User: A loop leucine in my target, an ester cyclase from Actinomycetota, meets a nanobody through both its side chain and its backbone. What surrounds it?

Target: MNSKGCFTAPSRTPERNSRPPHPLMAVASPKPNASNAEWVRWAFEMLNRHDVSALRPFWSDETVERFPDRTCRGPDEIAQYFEDAFAAMPDFHMEVLAIAEQGEDVLVHWRLTGTHDGPLLGIEPTHKSLAIDGMDHFVVRDGKVVSNFVVFDQMQYARQLA

Starting nanobody: EVQLVESGGGLVKPGGSLRLSCAASGFTLSNYAMAWFRQAPGKEREFVSAILLLGLTKYADSVKGRFTISRDNAKNSLYLQMNSLRAEDTAVYYCARGGLFGRASDPEGYDYWGQGTLVTVSS

In silico complex, binder last:
């Protein structure tokens, strides 16, 4: 629970840019009894809105996210990782291609797309399009992410920007 | 366990040369951006040089033409050849491993650091 508004909001269909301008609407979180996979899908939707602050209650101080290029511990480091990704790719978008749940485990195959328009390892913006497939393995317990192990090939960035 | 261990520092006269080494273990060095930073007493840590994925190199203006970054993938090691050394190059030099995002010159873009090696340039 946080922000300038209520973190729990009425259910809403995600806004589309075909009918602007609409007032900003609070994005409804899943119901308390939603599956871990439903919570993970919602988390990806928040990332696609670039709304990392909505995800902070989903992380605890013990949450560990292992990206191929960096291990992040706790909400501040995780949020900063995504803010840096948004700065590098202002049109950052992660499509969920497949999702599977078994107990506390949630496995996601995703595709990241974006345009290289900001800082990416010191390479001057190339304005080239990026498309990177990857996988997440979440452990979700008691409504919180315990861990997430992320796999993608970092060299895909270098090859696509060369 | 990821480790970075710098060596090669020492006392050198102005105009002299040194070669710093950074031995990496626990990861394949050529799969990451790698950098040298330095910190003089009482000053903030500053960027010296980086070698990026696919071998592109970057240098701070103050060292361009005098310093050369390189790597040896077989030895999993990073190097900094420092020529034409000046008193203002006196600092502790750190090897660092970079992630994907952020500027090469920003220390916050680096997740593992060595313990440093002292370079003293003095008459």
């Amino acid at each position: 629970m946080n922000s300038k508004g209520c973190f729990t909001a009425p259910s809403r269909t995600p806004e589309r840019n075909s009918r602007p301008p609409h007032p900003l609407m609070a994005v409804a979180s899943p119901k308390p009894n939603a599956s871990n996979a439903e919570w993970v899908r919602w988390a990806f939707e928040m990332l696609n809105r670039h709304d990392v602050s909505a995800l902070r209650p989903f992380w605890s101080d013990e949450t560990v996210e292992r990206f191929p290029d960096r291990t992040c511990r706790g909400p501040d480091e995780i949020a900063q990782y995504f803010e840096d990704a948004f700065a590098a790719m202002p049109d950052f978008h992660m499509e969920v291609l497949a999702i599977a749940e078994q107990g506390e485990d949630v496995l996601v195959h995703w595709r990241l797309t974006g345009t290289h328009d900001g800082p990416l390892l010191g390479i001057e913006p190339t304005h080239k399009s990026l498309a990177i497939d990857g996988m997440d393995h979440f452990v979700v317990r008691d409504g919180k992410v315990v861990s997430n192990f992320v796999v993608f090939d970092q060299m895909q960035y270098a090859r696509q920007l060369a | 366990e990821v480790q970075l261990v710098e060596s090669g520092g020492g006392l050198v006269k102005p105009g002299g040369s040194l070669r710093l080494s950074c031995a990496a273990s626990g990861f394949t060095l050529s799969n990451y951006a790698m950098a040298w930073f330095r910190q003089a007493p009482g000053k903030e840590r500053e960027f010296v040089s980086a070698i990026l994925l696919l071998g592109l190199t970057k240098y701070a203006d103050s060292v361009k033409g005098r310093f050369t970054i390189s790597r040896d993938n077989a030895k999993n090691s990073l190097y900094l050849q420092m020529n034409s050394l000046r008193a203002e190059d006196t600092a502790v030099y750190y090897c660092a491993r970079g992630g994907l995002f952020g500027r090469a010159s920003d220390p916050e873009g680096y997740d593992y650091w060595g313990q440093g090696t002292l370079v003293t340039v003095s008459s």

Reply: That is target L121, with each chain numbered sequentially. Binder L100 in CDR3 rests against it, and their backbones share a hydrogen bond. Binder F101 lies between target L120 and the helix carrying Y81, D84, A85 and A88, while binder D111 meets target R70. The CDR2 leucines L53 and L54 cover target M155 and A158.

Every structure and effect on binding here comes from computation rather than experiment. Each variant is compared with the baseline, the best design so far.

User: What does G99Y do in the binder's CDR3?

Reply: It gives a large predicted loss, so glycine stays. G99 only grazes target D69, and with tyrosine there is no reliable model of the complex. The ring may be hard to accommodate in this loop, but that is an inference.

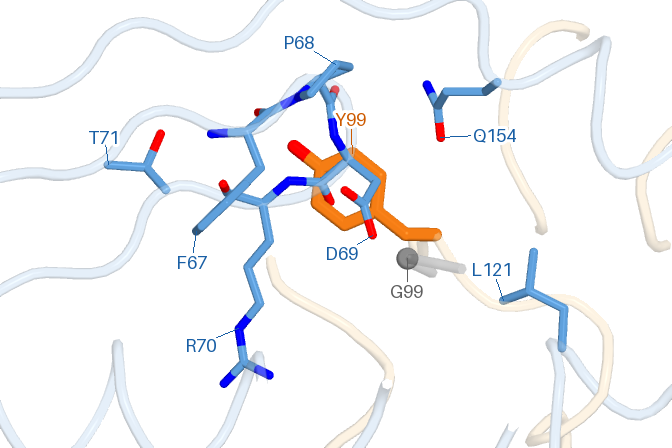
G99Y overlaid on the earlier pose near target D69, R70 and L121, with the old residue gray, the new one orange and the target's residues blue. Each close-up shows one of several predicted models, with close polar atoms joined by dashes; only those that persist from model to model count as bonds in the text.

User: And G102R, further along that loop?

Reply: This variant comes out ahead in the prediction and becomes the baseline. Glycine's backbone hydrogen bond to target P119 gives way to packing and a salt bridge with target D84, while binder F101 loses touch with target M89. Pairing with the helix's negative charge plausibly helps in this setting.

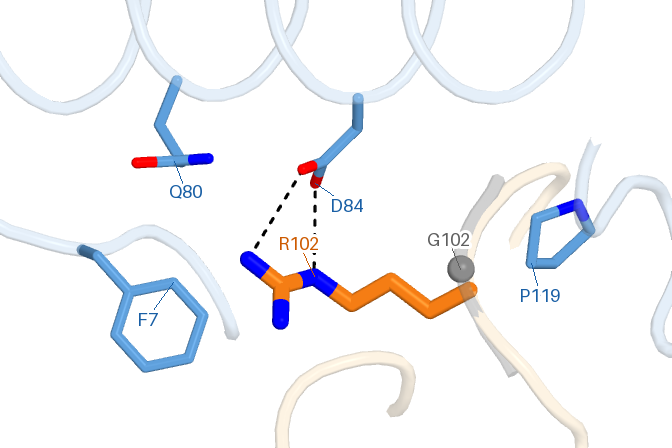
G102R beside target Q80, D84 and P119.

User: What happens with L100A?

Reply: It is predicted to weaken binding sharply, and leucine is kept. Binder L100 packs against target D69, L121, F152, Q154 and Y157, with backbone hydrogen bonds to D69 and L121. The alanine variant cannot be placed with confidence. A methyl group is probably too small to fill this largely hydrophobic patch.

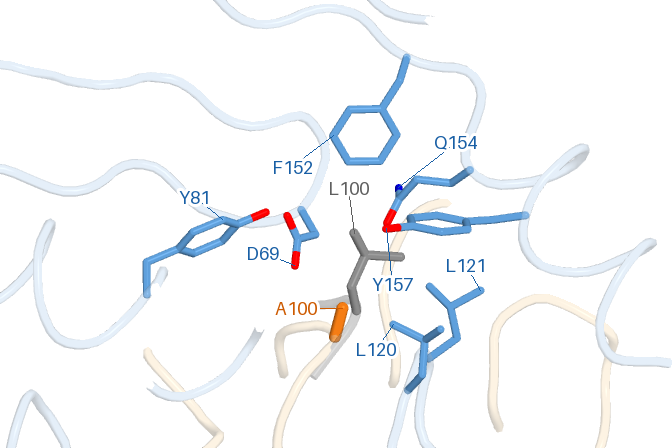
L100A among target D69, L121, F152 and Y157.

User: How about A33P in CDR1?

Reply: That is a predicted gain, and it is carried forward. Alanine has no consistent partner, whereas proline rests on target L121. Binder N31 also gains a backbone hydrogen bond to target Q154 and binder D111 reaches target G5, while binder E108 loses its backbone bond to target R70. Proline may both add nonpolar contact and steady the loop.

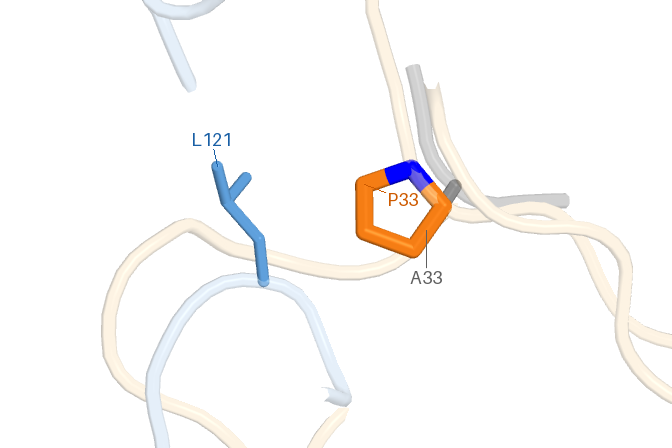
A33P next to target L121.

User: What about Y112T in CDR3?

Reply: The variant falls far behind in the prediction, so tyrosine remains. Binder Y112 lies against target R70, but threonine makes no lasting contact, and binder D111 loses target G5 as well. A broad aromatic ring likely offers arginine a surface that a short side chain cannot.

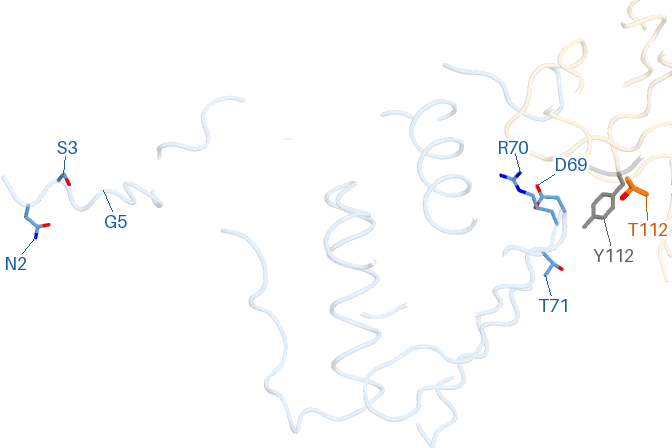
Y112T with target G5, D69, R70 and T71.

User: How does F101L fare?

Reply: It brings a predicted loss and is dropped. Leucine still touches target Y81, D84 and A85, but misses A88, M89 and L120, which phenylalanine reaches in this baseline. Elsewhere, binder P33 loses target L121 and binder D111 loses target G5, though binder E108 regains its bond to target R70. The smaller side chain seems to underfill the space beside the helix.

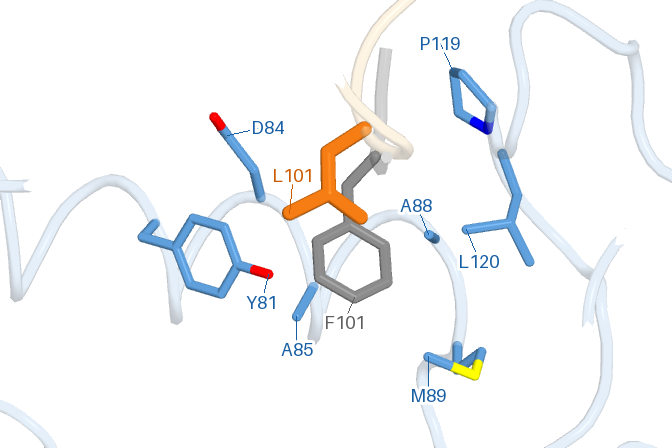
F101L among target Y81, D84, A85, A88, M89 and L120.

User: What does D111Y do in CDR3?

Reply: This replacement is predicted to strengthen binding and joins the baseline. Aspartate has a salt bridge to target R70, packing against G5 and R70, and a backbone hydrogen bond to S3. Tyrosine keeps only the R70 packing, and binder L54 loses target M155. These contacts do not explain the gain.

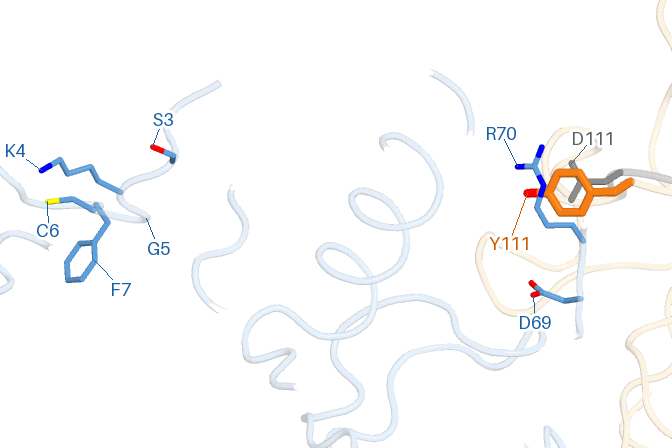
D111Y near target S3, G5 and R70.

User: And F101W?

Reply: The prediction is essentially unchanged, so phenylalanine stays. Tryptophan keeps the same target partners and adds M89, while binder L100 trades target L120 for Q154. Taken with the leucine result, this suggests that an aromatic ring suits the site, with no clear benefit from a larger one.

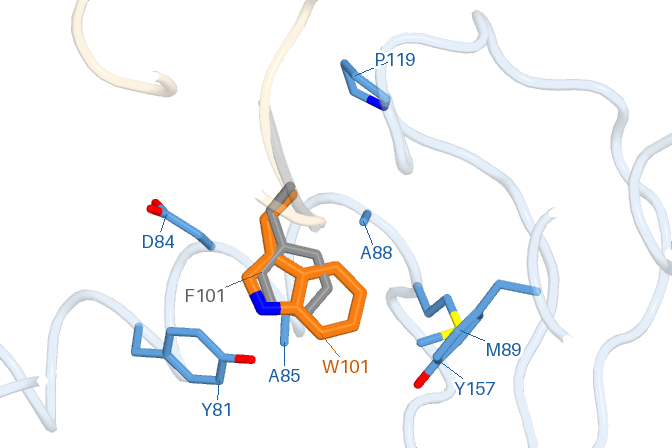
F101W, with the old binder overlaid on the new pose, near target Y81, D84, A88 and M89.

User: What comes of Y111S?

Reply: It comes out level in the prediction, and the baseline keeps tyrosine. Serine merely brushes target D69 and R70, while binder L100 picks up target Q154. Tyrosine's packing against R70 therefore looks dispensable.

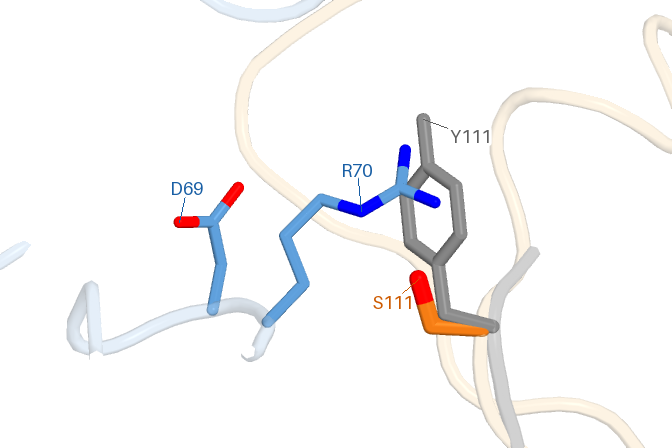
Y111S beside target D69 and R70.

User: And Y111Q at the same position?

Reply: There is no appreciable predicted change, and it is not adopted. Glutamine keeps the packing against target R70 and hydrogen-bonds to the backbone of T71, while binder E108 gains a backbone bond to R70. Since tyrosine, serine and glutamine do similarly, the earlier gain may come from removing aspartate, whose charge is costly to shield from water.

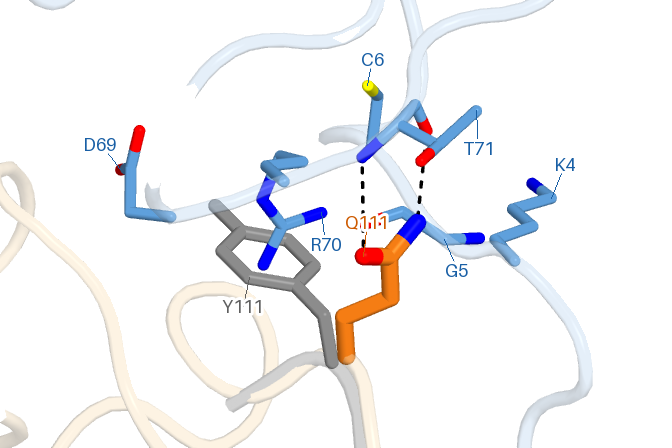
Y111Q with target D69, R70 and T71.

User: What if R102G restores the original glycine?

Reply: Predicted binding holds about steady, and arginine is retained. The salt bridge and packing with target D84 disappear, and glycine makes a backbone hydrogen bond with target G122. Binder Y32 also takes over packing against target D69 from binder L100. Arginine's earlier advantage apparently depends on the rest of the design, which now includes P33 and Y111.

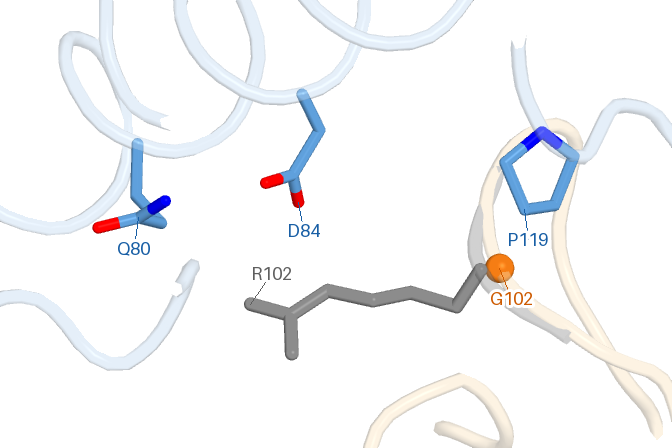
R102G near target Q80, D84 and P119.

User: How does R97N do, at the start of CDR3?

Reply: The predicted loss is large, so the baseline stands. Binder R97 donates a hydrogen bond to the backbone of target D69, whereas asparagine finds no stable partner on the target. It can donate hydrogen bonds too, but probably lacks the reach, and losing the positive charge may also matter.

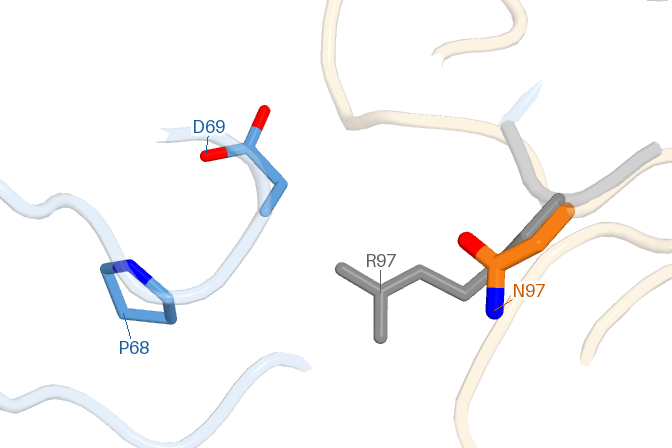
R97N beside target P68 and D69.

User: What about S30I in CDR1?

Reply: It makes little difference to the prediction, and serine stays. Binder S30 only skims target M155, and isoleucine has no persistent contact. The added hydrophobic bulk appears to have nothing to rest on.

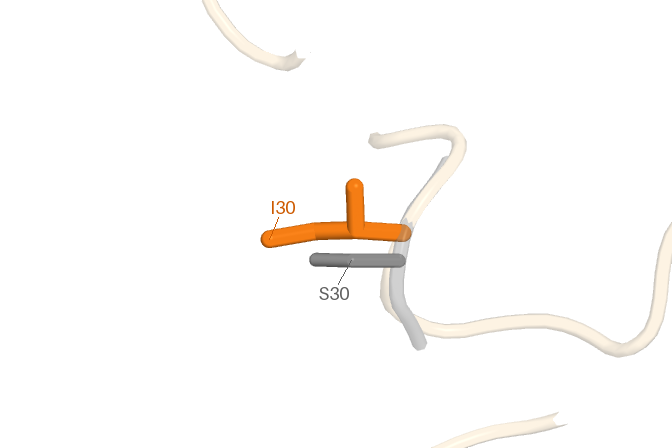
S30I, with no target residue close enough to be drawn.

User: What is the effect of G99K?

Reply: The prediction is roughly a tie, leaving glycine in place. Glycine lightly touches target D69 and L121, while lysine lies along target R70, bringing like charges close. Binder F101 gains target M89, binder R102 and Y111 gain hydrogen bonds to the backbones of target G122 and T71 respectively, and binder L100 loses target L120. New contacts may offset the repulsion. Glycine is thus not essential here, and a flexible chain may fit where tyrosine's ring does not, although the baselines differ.

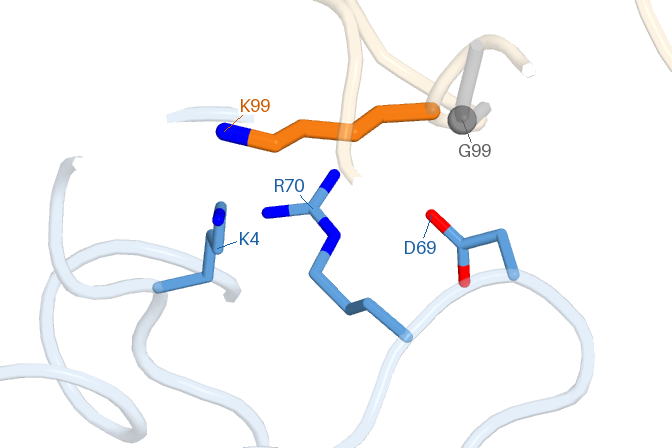
G99K near target K4, D69 and R70.

User: And L100V?

Reply: Neither a gain nor a loss is predicted, so leucine remains. Valine preserves the backbone hydrogen bonds and most of the packing, exchanging target L120 for Q154. Binder Y32 gains target D69, and binder F101 gains target M89 and Y157. Unlike alanine, valine seems bulky enough for this patch.

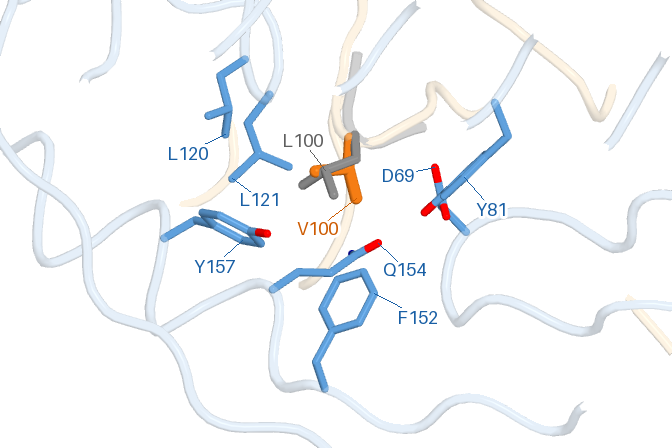
L100V among target D69, L121, F152, Q154 and Y157.

User: Which design is best overall?

Reply: The one carrying A33P, G102R and D111Y, which comes out far ahead of the start in the prediction and has a confidently modelled interface.

Final nanobody: EVQLVESGGGLVKPGGSLRLSCAASGFTLSNYPMAWFRQAPGKEREFVSAILLLGLTKYADSVKGRFTISRDNAKNSLYLQMNSLRAEDTAVYYCARGGLFRRASDPEGYYYWGQGTLVTVSS

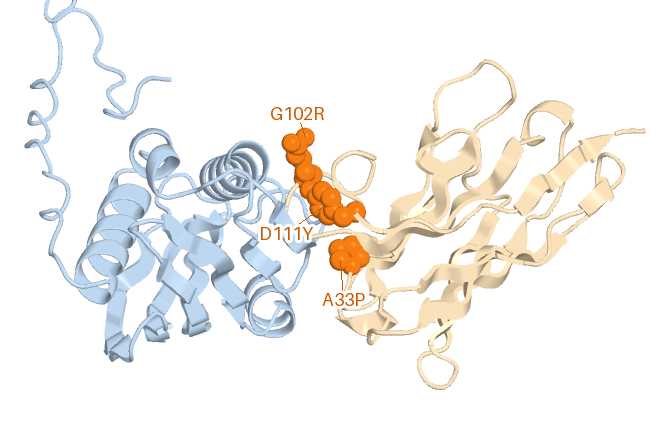
The whole final complex, with the target pale blue, the binder pale orange and the side chains changed by A33P, G102R and D111Y as orange spheres.

User: What does this target want from a binder?

Reply: The predictions favor a hydrophobic center in CDR3: leucine or valine at binder position 100 against target L121, F152 and Y157, and phenylalanine or tryptophan at 101 against the helix from Y81 to A88. Around it, they favor binder R97 reaching the backbone of target D69, binder Y112 against target R70, and binder P33 on target L121.

Binder position 111 does well with each neutral side chain tried. Arginine at 102 helps in one setting but is matched by glycine in another, and position 30 accepts serine or isoleucine. The choices to avoid, by these predictions, are tyrosine at 99, aspartate at 111, and side chains that fall short of their partners: asparagine at 97, alanine at 100, leucine at 101 and threonine at 112.